# Minibinder mutations against an Acinetobacter type 1 fimbrial protein

The target is a type 1 fimbrial protein from an unclassified Acinetobacter.

Target sequence: MAQNIAFKGIHLSPISATDLDESDKTLLINKATGASVKHPVFIQISTPGGWNIVDLSAPWDTQARSIVYGTSNVARVGFRVSYFSKTGIVDAQDATARVNYTLHYN

Starting binder: MLRRLLRRLFFWFEIEILLRPRDGESERTFTLTITITDDGVRVEQEPNKDGDIRIRVRRPVRR

Predicted starting complex, target first:
């Protein structure tokens, strides 16, 4: 039934190596069909306060990550998502990115 | 100037998870897909079965 779950936190990870930029592991590659080749936009994830950008290659002990707020069997976790342009130019384009997160408990 | 402005454009969202763990389960992995178009932001999650997951998108107050 309803349980008191001890939420420990979350860990974010890439689905595959091709979802992350080769040199900056805070950048998710835009997988949208119409992504600009010359001026691609990237997607970054940070904690809700906006001060800690998540390094998606970091292990649990060093990854800055969102705090899980929870009571009983309900967890709440927030994410901040930003655009990023390496070139400073943003062509019109849709953006799509994927990321895993693992909720740890008990 | 444009680079600075674009770096400040962001969205945030909150995910609410109603968890029903199986015996011995101590972690569960989800896949988020974030889609951004002219129409707005869509956040999708797998798995999202049977009321385990509720997604609430909240936007920052603009100045």
């Amino acid at each position: 039934m309803a349980q008191n779950i001890a939420f420990k936190g979350i860990h974010l990870s890439p689905i595959s190596a091709t979802d992350l930029d080769e040199s900056d592991k805070t950048l998710l590659i835009n997988k949208a069909t119409g992504a600009s080749v010359k001026h691609p936009v990237f997607i970054q994830i940070s904690t809700p306060g906006g001060w800690n950008i998540v390094d998606l290659s970091a292990p649990w002990d060093t990854q800055a990550r969102s705090i899980v707020y929870g009571t009983s069997n309900v967890a709440r976790v927030g994410f901040r998502v930003s655009y990023f342009s390496k070139t400073g130019i943003v062509d019109a384009q849709d953006a799509t990115a994927r990321v895993n997160y693992t909720l740890h408990y008990n | 100037m444009l680079r600075r402005l674009l770096r400040r454009l962001f969205f945030w969202f909150e995910i609410e998870i109603l968890l029903r763990p199986r015996d011995g389960e101590s972690e569960r992995t989800f896949t988020l897909t974030i889609t951004i178009t002219d129409d707005g932001v869509r956040v999708e999650q797998e798995p999202n079965k049977d009321g385990d997951i509720r997604i609430r998108v909240r936007r920052p107050v603009r100045r």

All structures and binding changes here are computed predictions, not measurements.

## L9V + I17L + I34Q + I36R

In the starting binder, the first parent sequence, L9 touches target Y83, I17 target Y101 and L103, I34 target V81, and I36 target I43, Y83 and A95. The variant is predicted to destabilize the complex strongly and is dropped. V9 and L17 still make nonpolar contacts, but Q34 loses target V81 and R36 loses target I43. Polar groups may suit this hydrophobic patch poorly.

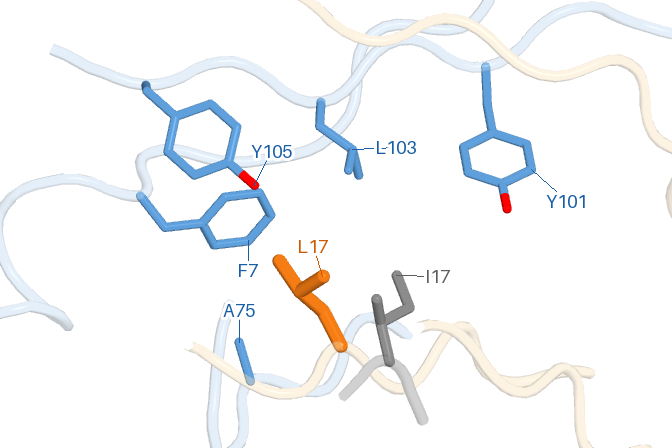
I17L near target F7, Y101, L103 and Y105, with the old side chain gray, the new one orange and target residues blue. Each close-up shows one of several predicted models, with close polar atoms joined by dashes; the discussion ignores those that don't recur across predictions.

## E14F + E16F + E25S + I34K

Binder E14 and E16 lie against target R76, E16 forming a salt bridge; E25 hydrogen-bonds to target Y105, and I34 contacts target V81. The predicted effect is strongly negative, and the parent sequence stays. The variant cannot be placed reliably, so its contacts are unknown. Losing the salt bridge or putting lysine beside a valine could be responsible.

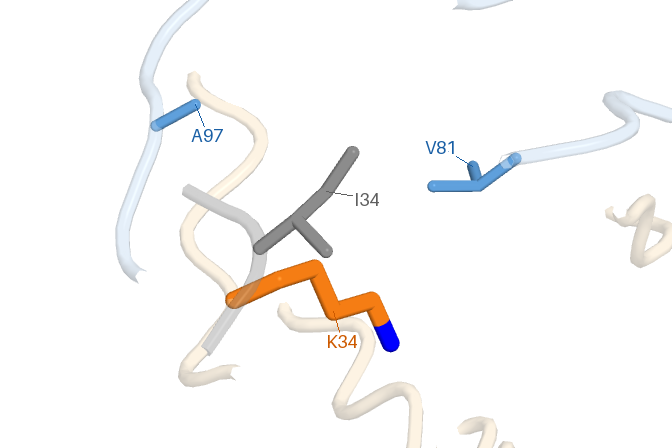
I34K near target V81 and A97, with the variant overlaid on the earlier pose.

## R7K + F11Y + L18Q + T31V

Binder R7 grazes target Y83 and S85, L18 grazes target N73 and V74, F11 pairs with target V81 through its backbone, and T31 hydrogen-bonds to target N100. Predicted stability is unchanged, so nothing is kept. Y11 preserves the backbone pairing. V31 still touches target I15 but loses the hydrogen bond, which appears dispensable.

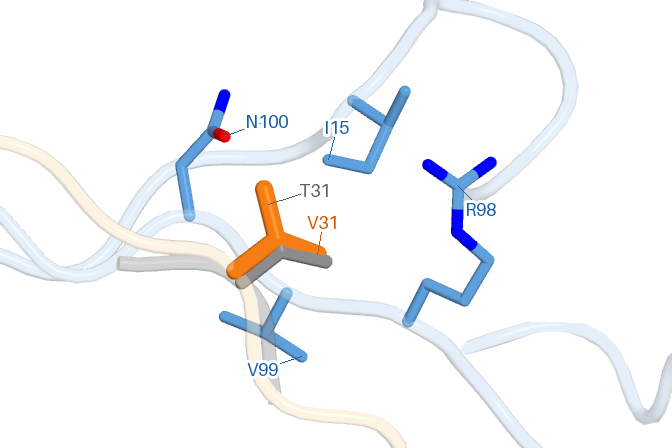
T31V beside target I15 and N100.

## E14W + E27F

Binder E14 rests against target R76, and E27 against target T102 and H104. The predicted effect is neutral, and the parent sequence stands. W14 reaches target Y69, V77 and G78, while F27 keeps the glutamate's neighbors. Neither charge seems essential in this pose.

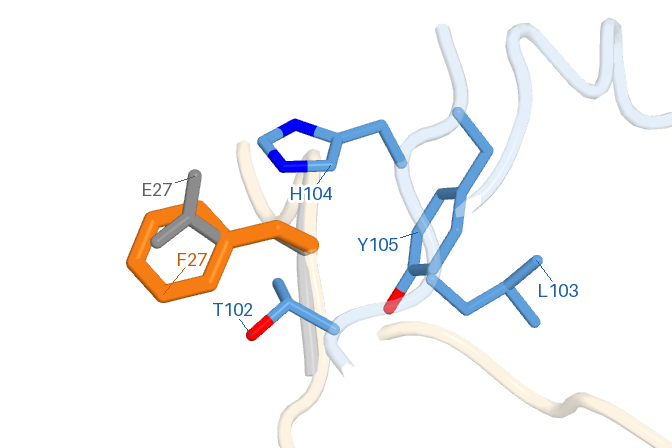
E27F beside target T102 and H104.

## L18F + F30I

Binder L18 only brushes target N73 and V74, while F30 meets target Y101 with both backbone and side chain. No real change is predicted, and the variant is set aside. F18 settles against target V74 and I30 keeps both interactions, suggesting that position 30 needs no ring.

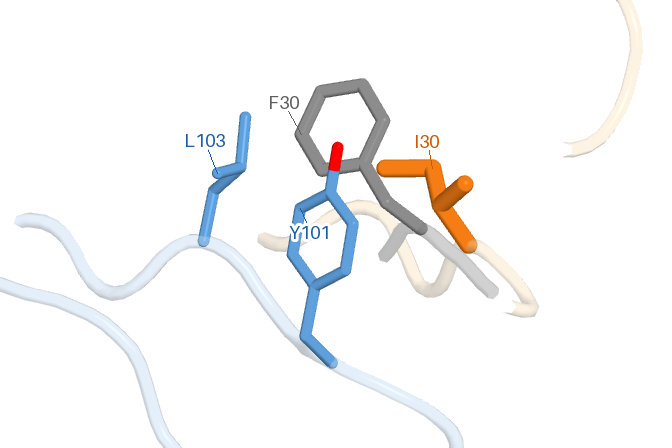
F30I beside target Y101 and L103.

## L9F + F10Y

In the binder's loop, L9 touches target Y83 and F10 touches target R80 and S82. The complex is predicted to be about as stable as before, so neither mutation is kept. Both new residues retain the same partners, as is reasonable for conservative changes.

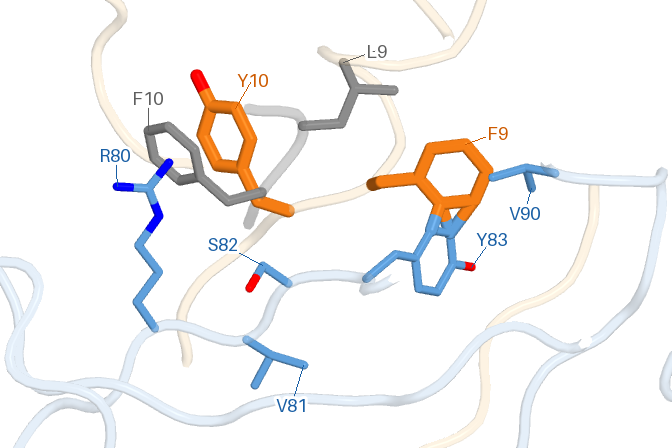
L9F and F10Y near target R80, S82 and Y83.

## L19P + S26A + I34M + V61L

Binder L19 pairs with target N73 and touches target I5 and Y105. S26 pairs with target Y105, I34 contacts target V81, and V61 has no lasting partner. The predicted effect is neutral; the parent sequence remains. P19, lacking an amide hydrogen, loses the pairing, and A26 disengages. Hydrophobic M34 lies against target V81 and A97. Contacts gained by binder R7 may offset the losses.

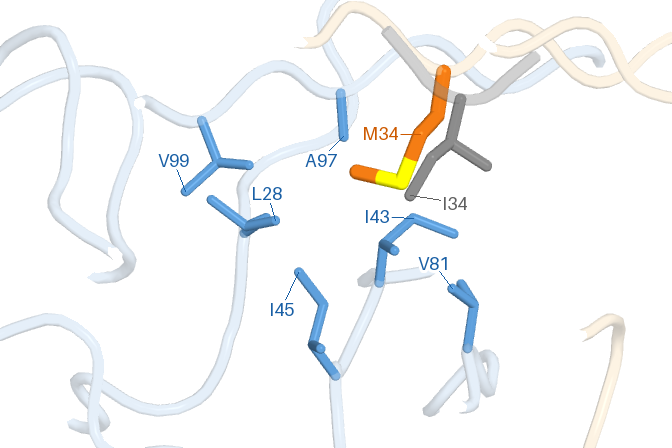
I34M among target I43, I45, V81, A97 and V99.

## E25P + I36E

Binder E25 hydrogen-bonds to target Y105, and I36 sits among target I43, Y83 and A95. Predicted stability holds level, and neither mutation is adopted. P25 loses contact, while E36 keeps the backbone pairing with target A95 and hydrogen-bonds to target Y83. That bond may compensate for lost nonpolar contact.

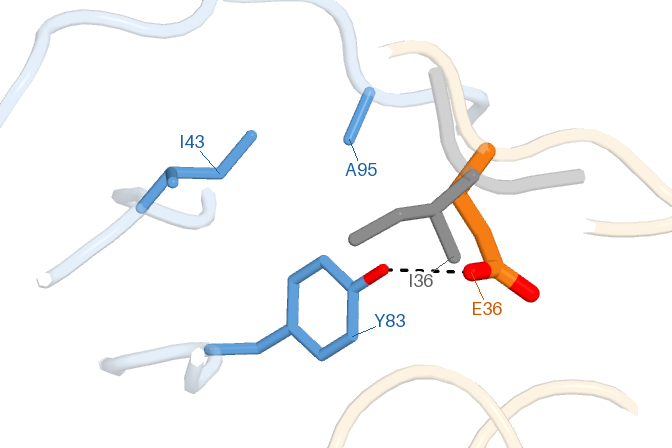
I36E near target I43, Y83 and A95.

## F10L + P21L

Binder F10 contacts target R80 and S82, and P21 contacts target I5 and Y105. This pair is predicted to stabilize the complex and becomes the parent sequence. L10 disengages, while L21 nestles against target F7, N73 and A75 and pairs with the backbone of N73. The binder's first strand slides by two residues, so its F13 pairs with target V81 instead of F79. Replacing proline frees a backbone amide, which may favor this register, although neither mutation is tested alone.

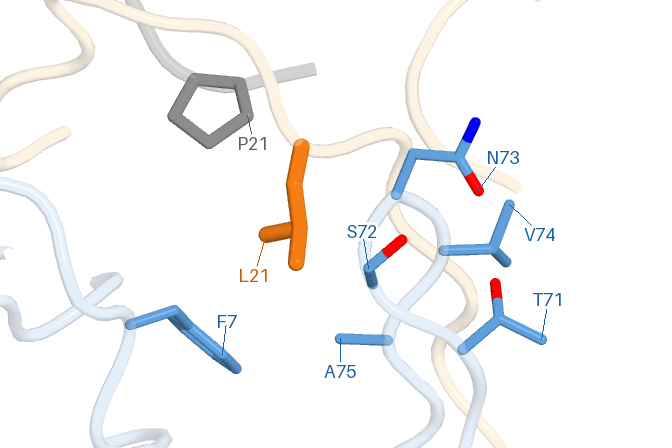
P21L near target F7, N73 and A75, with the old binder overlaid on the new pose.

## E16D + L18Q + L21R + T33E

Binder E16 and L18 now contact target R76, L21 sits by target F7, N73 and A75, and T33 touches target R98. The predicted effect is negative, and the variant is discarded. Q18 hydrogen-bonds to target R76 and E33 stays by target R98, but the shorter D16 slips away from R76. R21 keeps its backbone pairing and adds hydrogen bonds, yet leaves target F7 and A75. Those lost contacts may outweigh the new bonds.

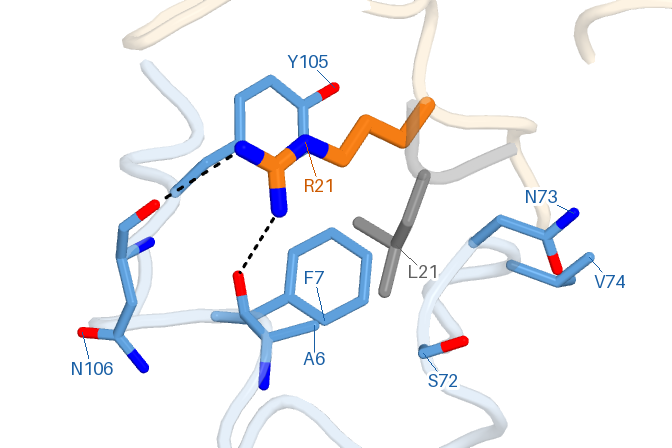
L21R near target A6, F7, N73, Y105 and N106.

## S26E + I34F

Binder S26 skims target Y105, while I34 touches target V81 and pairs with target A97. Predicted stability hardly moves, so the parent sequence is retained. E26 remains peripheral. F34 spans target I45, V81 and V99, so the patch accepts a larger hydrophobe, though without evident gain here.

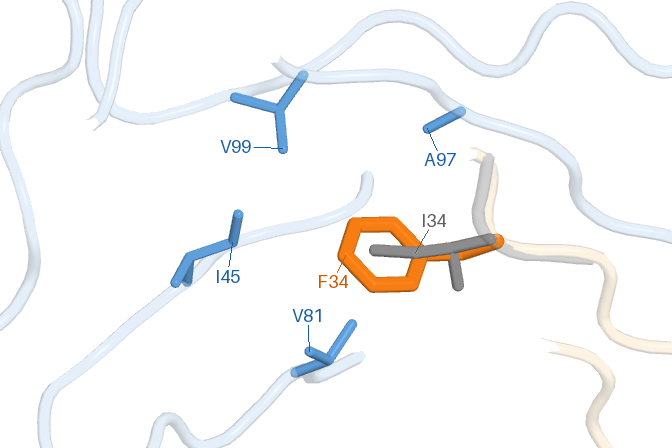
I34F among target I45, V81, A97 and V99.

## L18H + I36V

Binder L18 leans on target R76, and I36 on target Y83 and A95. The mutations are predicted to destabilize the complex and are dropped. The binder repositions, H18 touches target V74 instead, and the smaller V36 retains only backbone pairing. Reduced side-chain contact at either site could explain the loss.

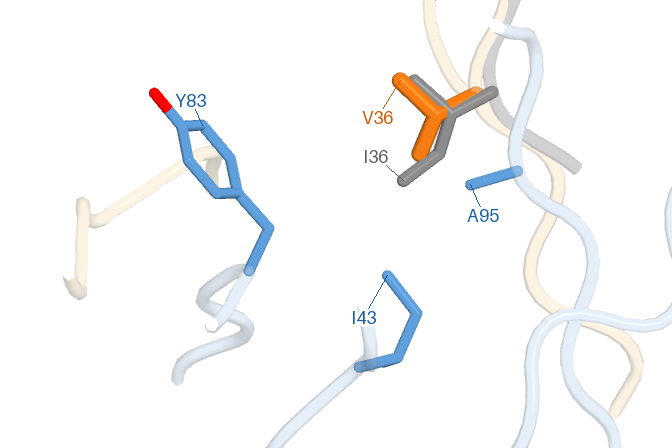
I36V near target I43, Y83 and A95.

## F11Y + E27M

Binder F11 pairs with and lies against target Y83; E27 touches target T102 and hydrogen-bonds to target H104. The predicted effect is neutral, leaving the parent sequence in place. Y11 keeps only the backbone pairing, and M27 touches both neighbors without the hydrogen bond. Both sites appear permissive.

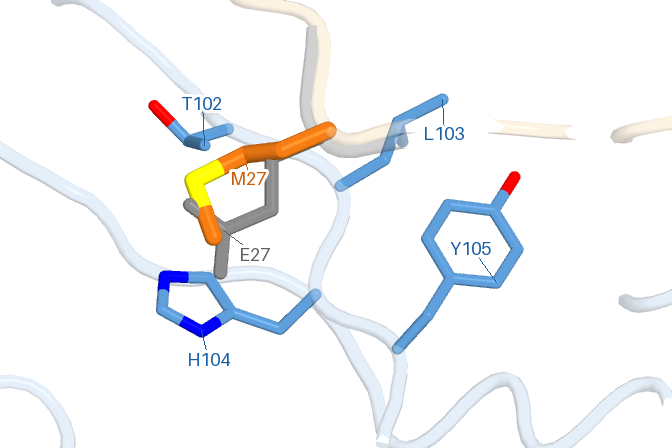
E27M beside target T102 and H104.

## R4T + W12L + I17W + R28M

Binder R4 touches target A92, W12 target R80 and S82, and I17 target I10 and Y101; R28 pairs with target L103. A large destabilization is predicted, and nothing carries forward. M28 keeps its pairing, but T4 disengages and L12 loses target S82. W17 adds contacts with target V77 and F79, while binder E14 loses target P48, G49 and F79. The bulky ring may disturb the strand's fit.

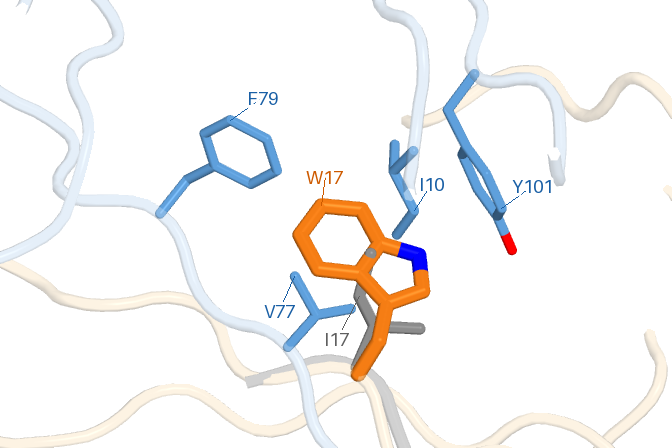
I17W among target I10, V77, F79 and Y101.

## E14Y + R20M + L21F + D23R

Binder E14 forms a salt bridge with target R80 and hydrogen-bonds to the backbone of target G49. L21 sits by target F7, N73 and A75, R20 grazes N73, and D23 has no stable partner. The predicted effect is strongly negative, so the parent sequence stays. Y14 moves to target R76, M20 touches target N73, and F21 and R23 make no lasting contact. The first strand slips back to its original register, suggesting that E14, L21 or both help hold the newer one.

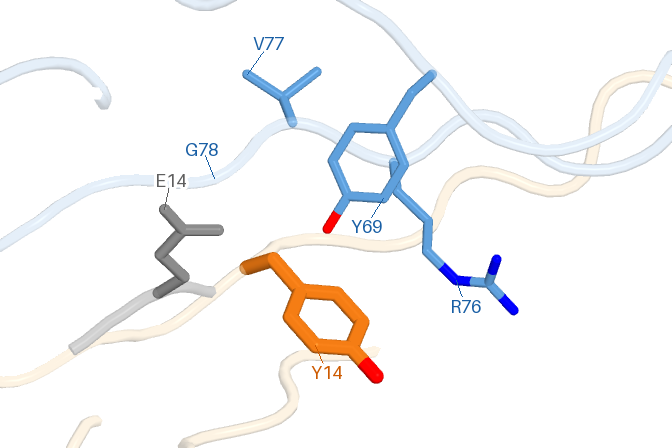
E14Y near target Y69, R76, V77 and G78, with the old binder overlaid on the new pose.

## F11A + F30Q

Binder F11 contacts target Y83, and F30 contacts target Y101 and L103. Essentially no change is predicted, and the variant is not adopted. A11 and Q30 keep their backbone pairing and still touch target Y83 and Y101, respectively. The backbone probably matters more than the ring at both positions.

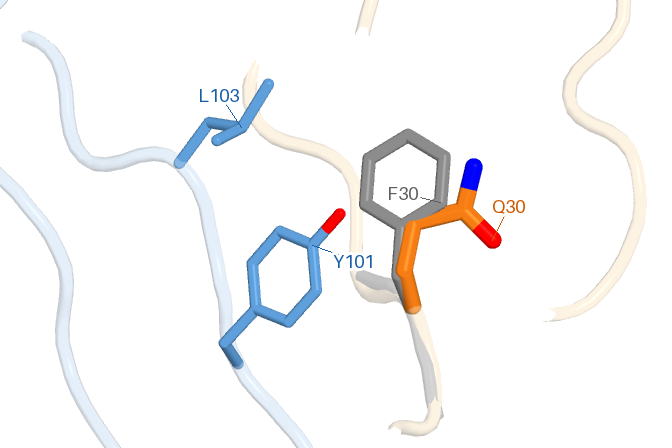
F30Q beside target Y101 and L103.

## L10P + E25A + E27N + I34F

Binder L10 has no stable partner, E25 touches target Y105, E27 contacts target T102 and H104, and I34 contacts target V81. The combination is predicted to stabilize the complex and becomes the parent sequence. P10 skims target Y83, A25 stays against target Y105, N27 hydrogen-bonds to that tyrosine's backbone, and F34 spans target I45, V81 and V99. Since I34F gives no predicted gain alongside S26E, the benefit may come from the other mutations or from the combination.

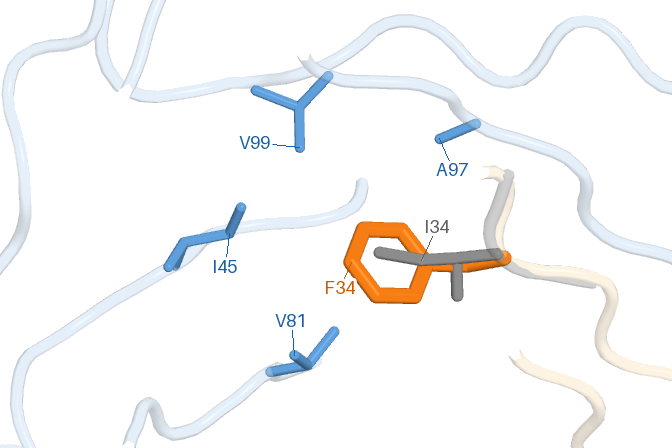
I34F beside target I45, V81, A97 and V99.

## S26R + V57I

Binder S26 lightly touches target Y105, and V57, in the fourth strand, has no lasting target contact. The predicted effect is neutral, and the parent sequence stands. R26 and I57 are no more engaged, which likely explains the result.

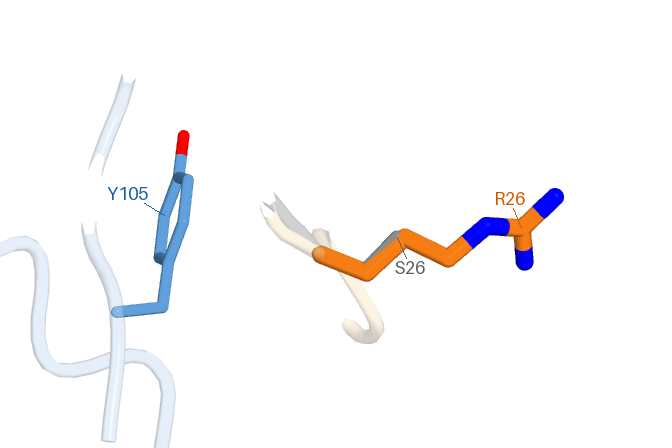
S26R beside target Y105.

## What the predictions favor

The best design overall carries L10P (by way of F10L), P21L, E25A, E27N and I34F relative to the original F10-containing binder.

Final binder: MLRRLLRRLPFWFEIEILLRLRDGASNRTFTLTFTITDDGVRVEQEPNKDGDIRIRVRRPVRR

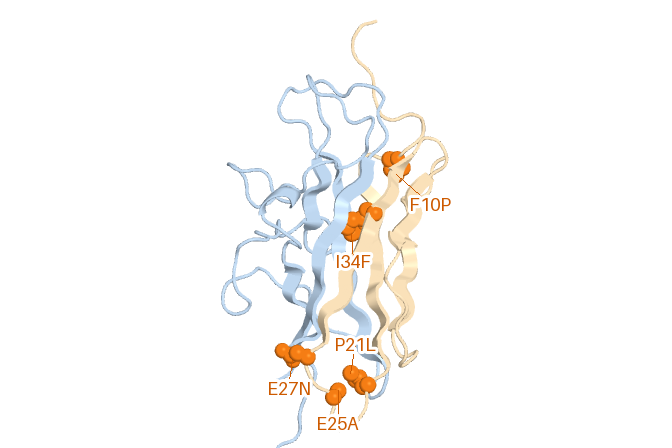
The whole final complex, with the target pale blue, the binder pale orange and side chains that differ from the start as orange spheres.

The predictions favor two binder strands pairing through their backbones with target N73 to Y83 and A95 to L103. The preferred register has leucine at binder position 21 against target F7 and A75, and glutamates at 14 and 16 meeting target R80 and R76.

Hydrophobic side chains line the interface: binder F13 and I15 against target V81 and F79, I17 against target I10 and Y101, and L19 against target F7 and L103. Binder position 34 accepts isoleucine, methionine or phenylalanine near target V81. Position 36 suits isoleucine, though glutamate bonded to target Y83 is tolerated in the starting pose. Binder positions 11, 26, 27 and 30 accept varied side chains.

Changes to avoid are glutamine or lysine at binder position 34, arginine or valine at 36, tryptophan at 17, and replacing E14 or L21 in the preferred register. Each appears in a variant predicted to be less stable, but always with other mutations, so individual blame remains an inference.